Substitutions in a nanobody against a Photobacterium GIY-YIG domain protein

Target, a GIY-YIG domain-containing protein from Photobacterium: MSEQQSDLESSESSLNTEKLWYVYLIRTRSNSLYCGVTVDVERRFKQHQTGKQGAKSLKGKGPLTLAWSECIGNKRQAMQIEYRIKRLVKAKKEALIQGKWQVTSLLDSI

Starting nanobody: QVQLVESGGGSVQPGESLRLSCQASGRSVRNYIVAWYRQAPGKQRELVARIFLLGAAEYGDSAWGRFTISRDNTRNTVYLQMTSLNVEDTAVYYCNGLRQRYTPSGTIENYWGRGTQVTVSS

Folding the sequences together gives this model.
């Protein structure tokens, strides 16, 4: 059961604070790649590894390894990157992991 | 291996404007989350503005509505346009570049400039 953050925390301060969001790739036993977003990569990866609060599509597909992650910015931007990465063929995701292209180049489609 | 050099600070009167520049060398500023922080004497360093990889920005409460952060990738520079300055804006302003990319051999990159002084006095 997830904890709910109260709006009191956001209303207490006049500071504009936002959690930093990450996009990540997890490699499965069969060498497939799973893409997700989170504010805490270590915690989310552990959830996937233990199977309890992890993604159903990763259940039973261990051992898992964290292949790549990167800090993107706010939630909306991280989700936009996640969406675009999910649609890539595996070879392109592998090239991202290897550093052959930068995640910011996903914005150069124009 | 990235150097960040701030410029554009100086002394101005209340109500005036300044533009700060943070020029990066060694790496493209495009791949970094870049932020301006400031620290007045006797105070903690506080976030002024941050620009994310995709160009969205966020602002500290003291800067909201008066300051604008922007990035020019062709000049490898991030700007802080400050308007309607008041004496409470007097501080050293620091540029920060952050890249948190993980691979099994990954590296966190976190760079700070030396700062530029902004003084607002009548």
């Amino acid at each position: 059961m997830s904890e709910q953050q109260s709006d009191l925390e956001s209303s207490e301060s006049s500071l504009n604070t936002e959690k930093l969001w990450y996009v990540y790739l997890i490699r499965t036993r069969s060498n497939s790649l799973y893409c997700g977003v989170t504010v805490d990569v270590e915690r989310r990866f552990k959830q996937h590894q233990t199977g309890k609060q992890g993604a159903k599509s990763l259940k039973g597909k261990g051992p898992l390894t964290l292949a790549w992650s990167e800090c993107i910015g706010n939630k909306r931007q991280a989700m936009q990157i996640e969406y675009r990465i999910k649609r890539l063929v595996k070879a392109k995701k592998e090239a991202l992991i290897q550093g052959k292209w930068q995640v910011t180049s996903l914005l150069d489609s124009i | 291996q990235v150097q960040l050099v701030e410029s554009g600070g100086g002394s101005v009167q209340p109500g005036e404007s300044l533009r700060l520049s943070c020029q990066a060398s060694g790496r493209s500023v495009r791949n970094y989350i870049v932020a301006w922080y400031r620290q007045a004497p006797g105070k903690q360093r506080e976030l002024v503005a941050r620009i994310f990889l995709l160009g969205a920005a966020e602002y500290g409460d003291s800067a909201w509505g008066r300051f604008t952060i922007s990035r020019d990738n062709t000049r490898n520079t991030v700007y802080l346009q400050m308007t309607s300055l008041n004496v409470e804006d007097t501080a050293v302003y620091y540029c920060n570049g952050l890249r948190q990319r993980y691979t099994p051999s990954g590296t966190i990159e976190n760079y700070w400039g030396r700062g530029t002084q902004v003084t607002v006095s009548s």

The site spanned a target strand around L66–G73, neighbouring Y22, and helical surfaces around Q77–I81 and T104–D108. The nanobody's CDR3 ran along the strand, CDR1 reached T104 and D108, and CDR2 lay against L20, I72 and the helices. Nanobody numbering is sequential. All structures were computed, and every verdict on binding is a prediction from those models rather than a measurement.

Trial 1. A56V in CDR2 was predicted to be tolerated, with no real change. Alanine had only grazed target N74 and Q77. Valine rested against Q77, but binder L54 lost contact with target I81, perhaps cancelling the gain. The starting design stayed.

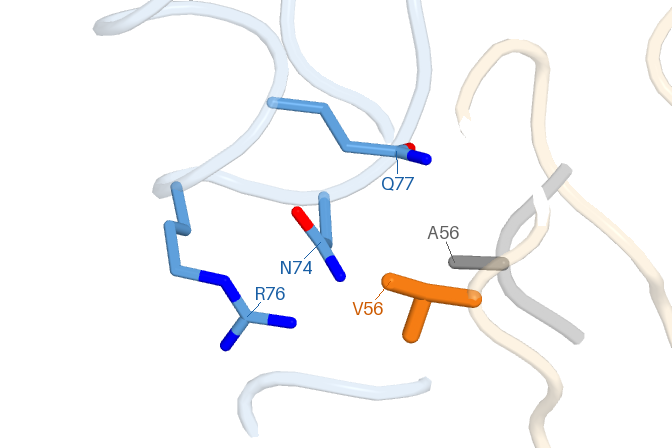
A56V near target N74, R76 and Q77, with the old side chain gray, the new one orange and target residues blue. Throughout, dashed lines are the polar contacts of just the one model drawn; the description keeps to bonds found in a majority of the models.

Trial 2. L53D/Y59Q/T103E was predicted to be severely damaging, and no reliable pose emerged. Binder Y59 and T103 had been peripheral, whereas L53 had leaned on target I72 and T104. Burying a carboxylate there would plausibly be costly, though that substitution was not isolated.

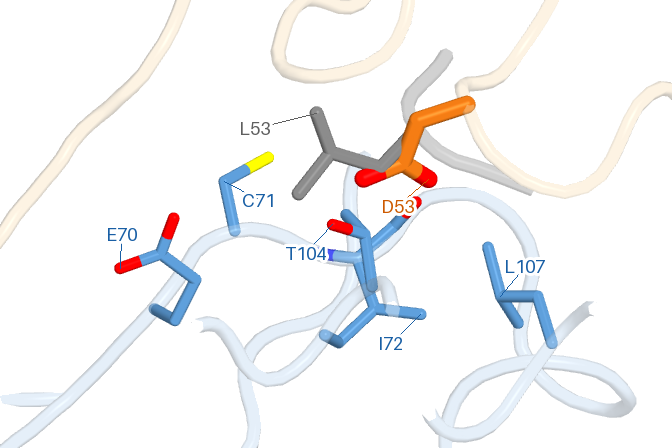
L53D with target E70, C71, I72, T104 and L107.

Trial 3. F52M in CDR2 was expected to leave affinity about the same. Methionine covered target L20 and G73 as phenylalanine had, suggesting that the aromatic ring was dispensable. It was not carried forward.

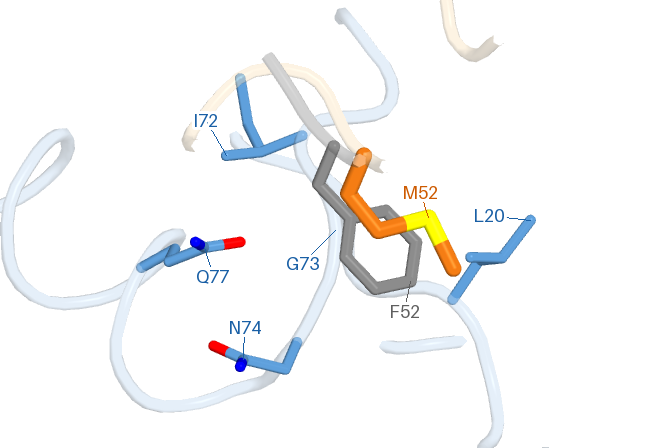
F52M with target L20, I72, G73, N74 and Q77.

Trial 4. R30Y/A56N/R99H was expected to hurt, and the complex could not be modelled confidently. Binder R30 had formed a salt bridge with target D108, and R99 had paired with E70 and hydrogen-bonded to Q102. Removing both positive charges was a likely cause, although A56N could also have contributed.

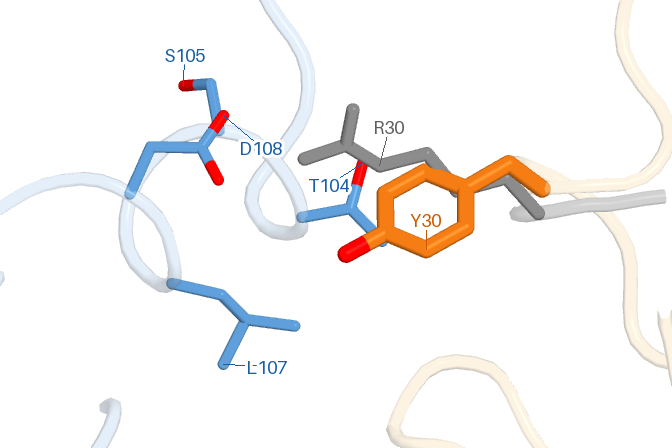
R30Y with target T104, S105, L107 and D108.

Trial 5. L54H in CDR2 was expected to give a weaker binder. Leucine had nestled among target I72, Q77, I81 and L107, a largely hydrophobic patch. Histidine yielded no dependable pose, probably because its polar ring suited those surroundings poorly.

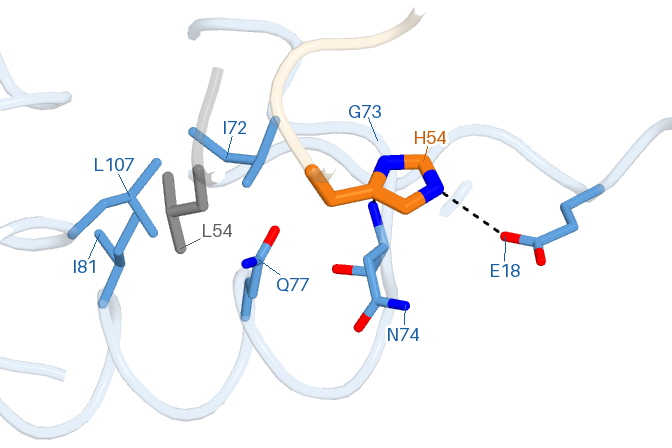
L54H with target E18, I72, G73, N74, Q77, I81 and L107.

Trial 6. R30T in CDR1 was expected to reduce affinity. Arginine had lain against target T104, hydrogen-bonded to its backbone and reached D108. The short, neutral threonine only brushed T104, and binder N31 also lost its hydrogen bond to that residue. Reach and charge both appeared to matter.

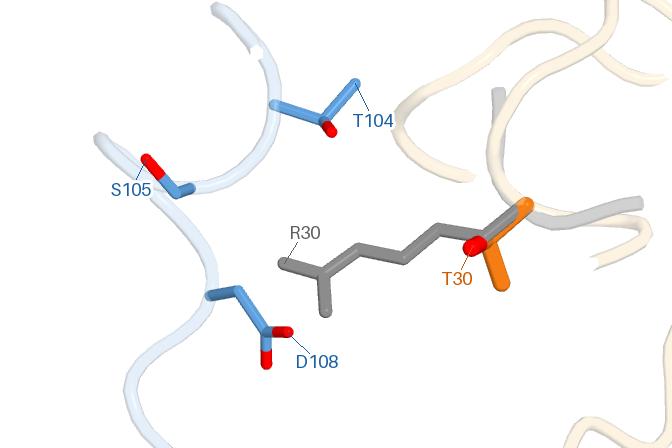
R30T with target T104, S105 and D108.

Trial 7. Q100L in CDR3 was predicted to be advantageous and became the best design so far. Glutamine had hydrogen-bonded to target Y22. Leucine instead fitted against Y22 and C71 while preserving the main-chain hydrogen bond with C71. Nonpolar burial here seemed worth more than the polar contact it replaced.

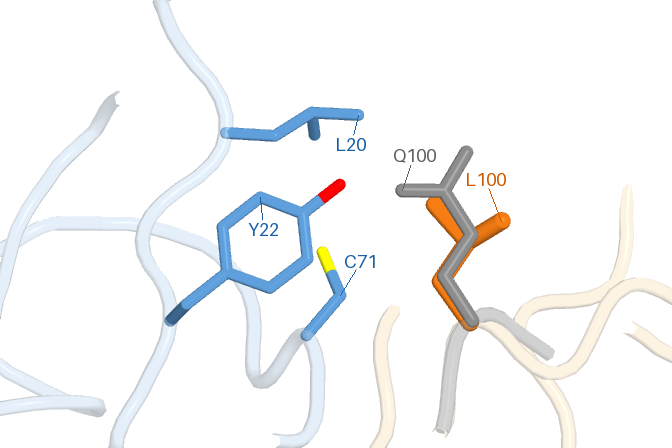
Q100L with target L20, Y22 and C71.

Trial 8. On the L100 background, L53W/T103V/P104L was expected to reduce affinity sharply. Tryptophan extended position 53's contact from target T104 to I72 and V103, the new valine met W68, and binder L104 remained marginal. However, the pose shifted, binder N31 left target Q102, and R101 lost the salt bridge it made with E70 in the L100 design. The added bulk may have displaced the loops.

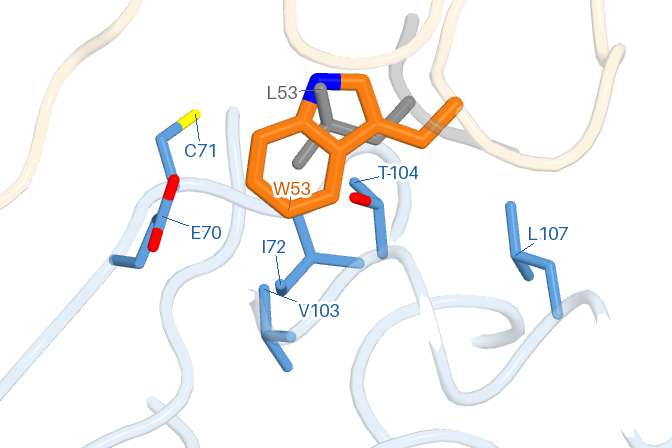
L53W with target E70, C71, I72, V103, T104 and L107.

Trial 9. L100F was predicted to be damaging. Phenylalanine retained the contact and backbone hydrogen bond with target C71 but no longer rested on Y22. The nanobody moved, and its R101 lost the salt bridge to E70. Hydrophobicity alone was apparently insufficient, and leucine's shape probably fitted better.

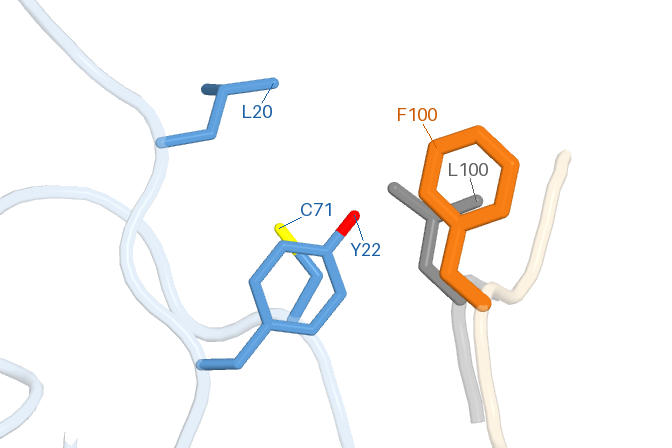
L100F with target L20, Y22 and C71.

Trial 10. A much weaker binder was expected from R101W/T103W/P104L, which had no trustworthy pose. Binder R101 had paired with target E70 and hydrogen-bonded to the L96 backbone, while T103 and P104 had sat at the fringe. Lost charge or crowding of CDR3 could each explain the result.

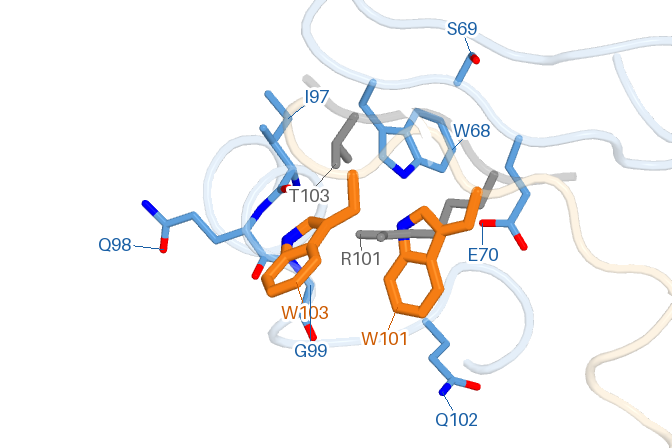
R101W and T103W with target W68, S69, E70, I97, Q98, G99 and Q102.

Trial 11. L53P/R99P/Y102F was expected to hurt badly, and its placement was uncertain. Binder L53 had contacted target T104, R99 had engaged E70 and Q102, and Y102 had lain against L66 with its backbone bonded to S69. Prolines restrict the backbone and lack an amide hydrogen, making them likelier culprits than the lost tyrosine hydroxyl.

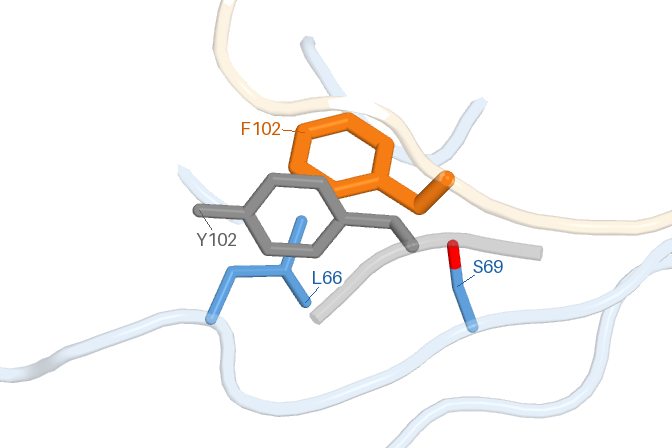
Y102F with target L66 and S69.

Trial 12. I33D/E58H/L100V was predicted to be strongly damaging, with no convincing complex. Binder I33 and L100 had both touched target C71, whereas E58 had only skirted T17 and E18. A charge and a shorter side chain may together have undone the nonpolar cover over C71.

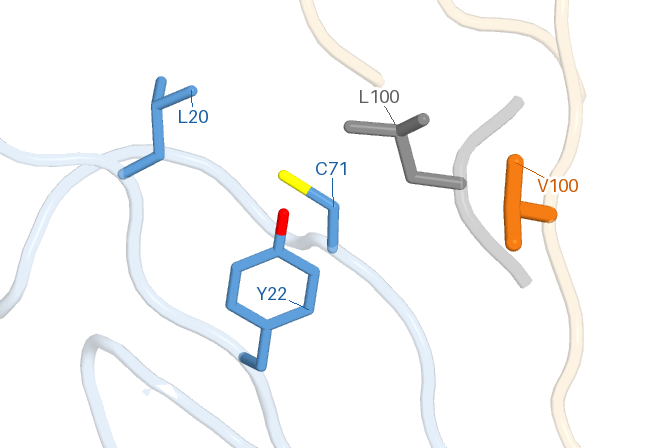
L100V with target L20, Y22 and C71.

Trial 13. R30L/L54F/T103L was expected to be a weaker binder. F54 kept leucine's partners, added target T104 and hydrogen-bonded to Q77 through its backbone. Binder L103 reached target I97, Y37 bonded to S11, and L53 met E70. Yet L30 gave up arginine's bonds to T104 and D108, and R101 lost its E70 salt bridge. Those losses may have outweighed the new contacts.

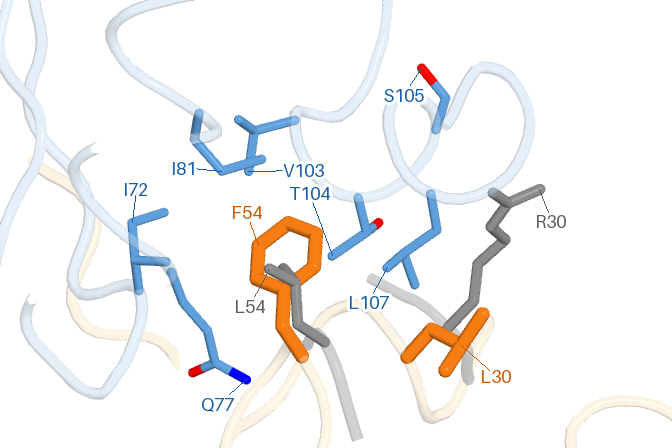
L54F and R30L with target I72, Q77, I81, V103, T104, S105 and L107.

Trial 14. F52G/A56V/Y102R was expected to enhance affinity and, added to Q100L, became the best design so far. Glycine surrendered the ring's contacts with target L20 and G73, V56 rested on Q77, and R102 preserved tyrosine's contact with L66 and backbone bond to S69. The pose shifted: binder R50 reached L20, I33 met I72, and L53 formed a main-chain hydrogen bond with I72. Binder N31 left Q102, and R101 lost its E70 salt bridge, so that pairing was evidently not essential. Removing the ring may have let CDR2 settle closer, but no substitution could be credited individually, and A56V alone had been neutral earlier.

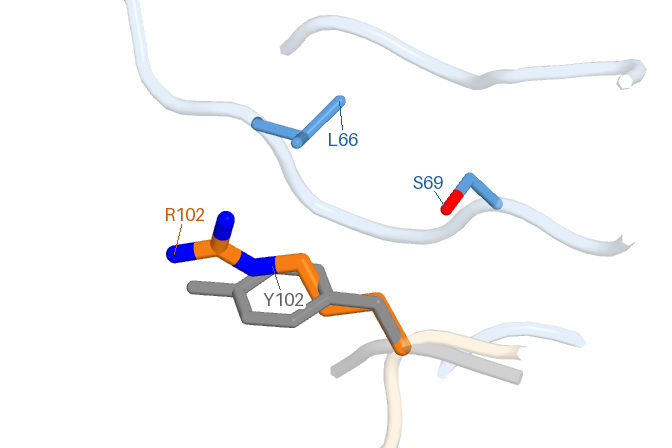
Y102R with target L66 and S69.

Trial 15. R30A, made on this new background, was expected to hurt. Alanine scarcely reached target T104 and could replace neither the hydrogen bond to its backbone nor the D108 salt bridge. As with threonine, the result pointed to a need for arginine's long, charged side chain.

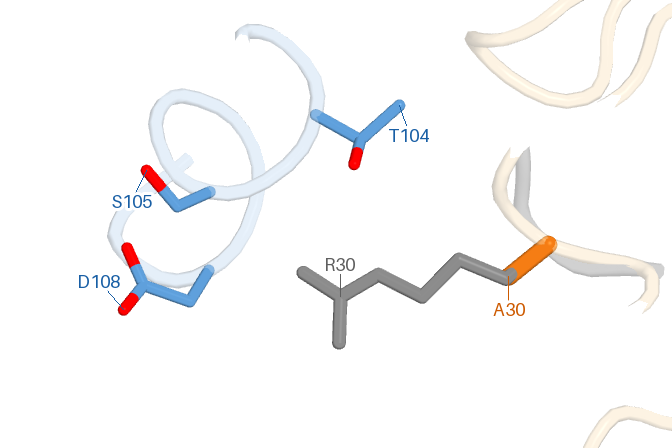
R30A with target T104, S105 and D108.

Trial 16. V56K/R101S/R102F was predicted to be very damaging, and no pose could be assigned with confidence. Binder V56 had contacted target Q77, R101 had lain along E70, and R102 had met L66 and S69. Stripping positive charge from CDR3 near E70 may have mattered, but the lysine's effect could not be separated.

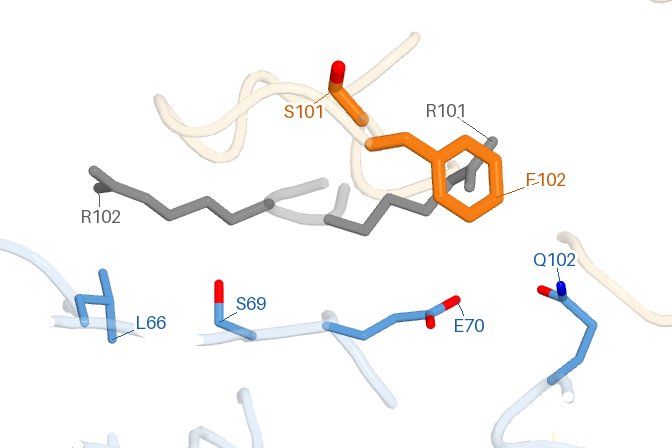
R102F and R101S, with the variant laid onto the earlier design's pose, beside target L66, S69, E70 and Q102.

The best design overall carried F52G/A56V/Q100L/Y102R. It was predicted to bind far better than the start, with a moderately confident interface.

Final nanobody: QVQLVESGGGSVQPGESLRLSCQASGRSVRNYIVAWYRQAPGKQRELVARIGLLGVAEYGDSAWGRFTISRDNTRNTVYLQMTSLNVEDTAVYYCNGLRLRRTPSGTIENYWGRGTQVTVSS

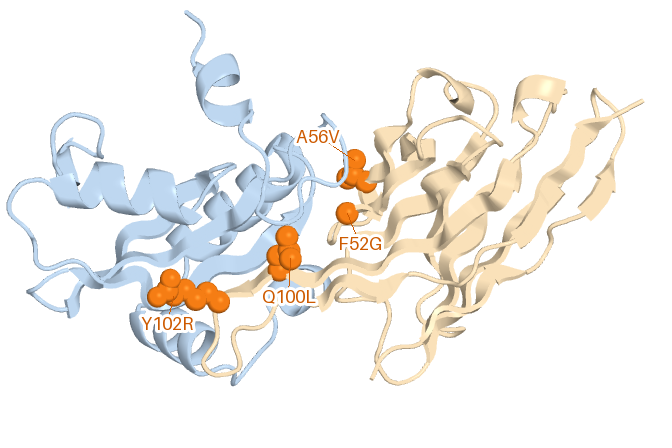
The final complex, with the target pale blue, the nanobody pale orange and side chains that differ from the start shown as orange spheres.

The predictions favored a binder that pairs its backbone with the target strand, through positions 102, 100 and 53 to S69, C71 and I72. Single substitutions gave the clearest preferences: arginine at binder 30 for target T104 and D108, leucine rather than glutamine or phenylalanine at 100 for Y22 and C71, and leucine rather than histidine at 54 for the patch around I81 and L107.

Less directly, they favored nonpolar side chains at binder 33 and 53, and arginines at 50, 99 and 101 near target E18 and E70. Glycine at 52, valine at 56 and arginine at 102 were advantageous as a set. The predictions argued against shortening R30 and, from combined substitutions only, against acids on the nonpolar patches, prolines in the contacting loops and added bulk around binder 53 and 103.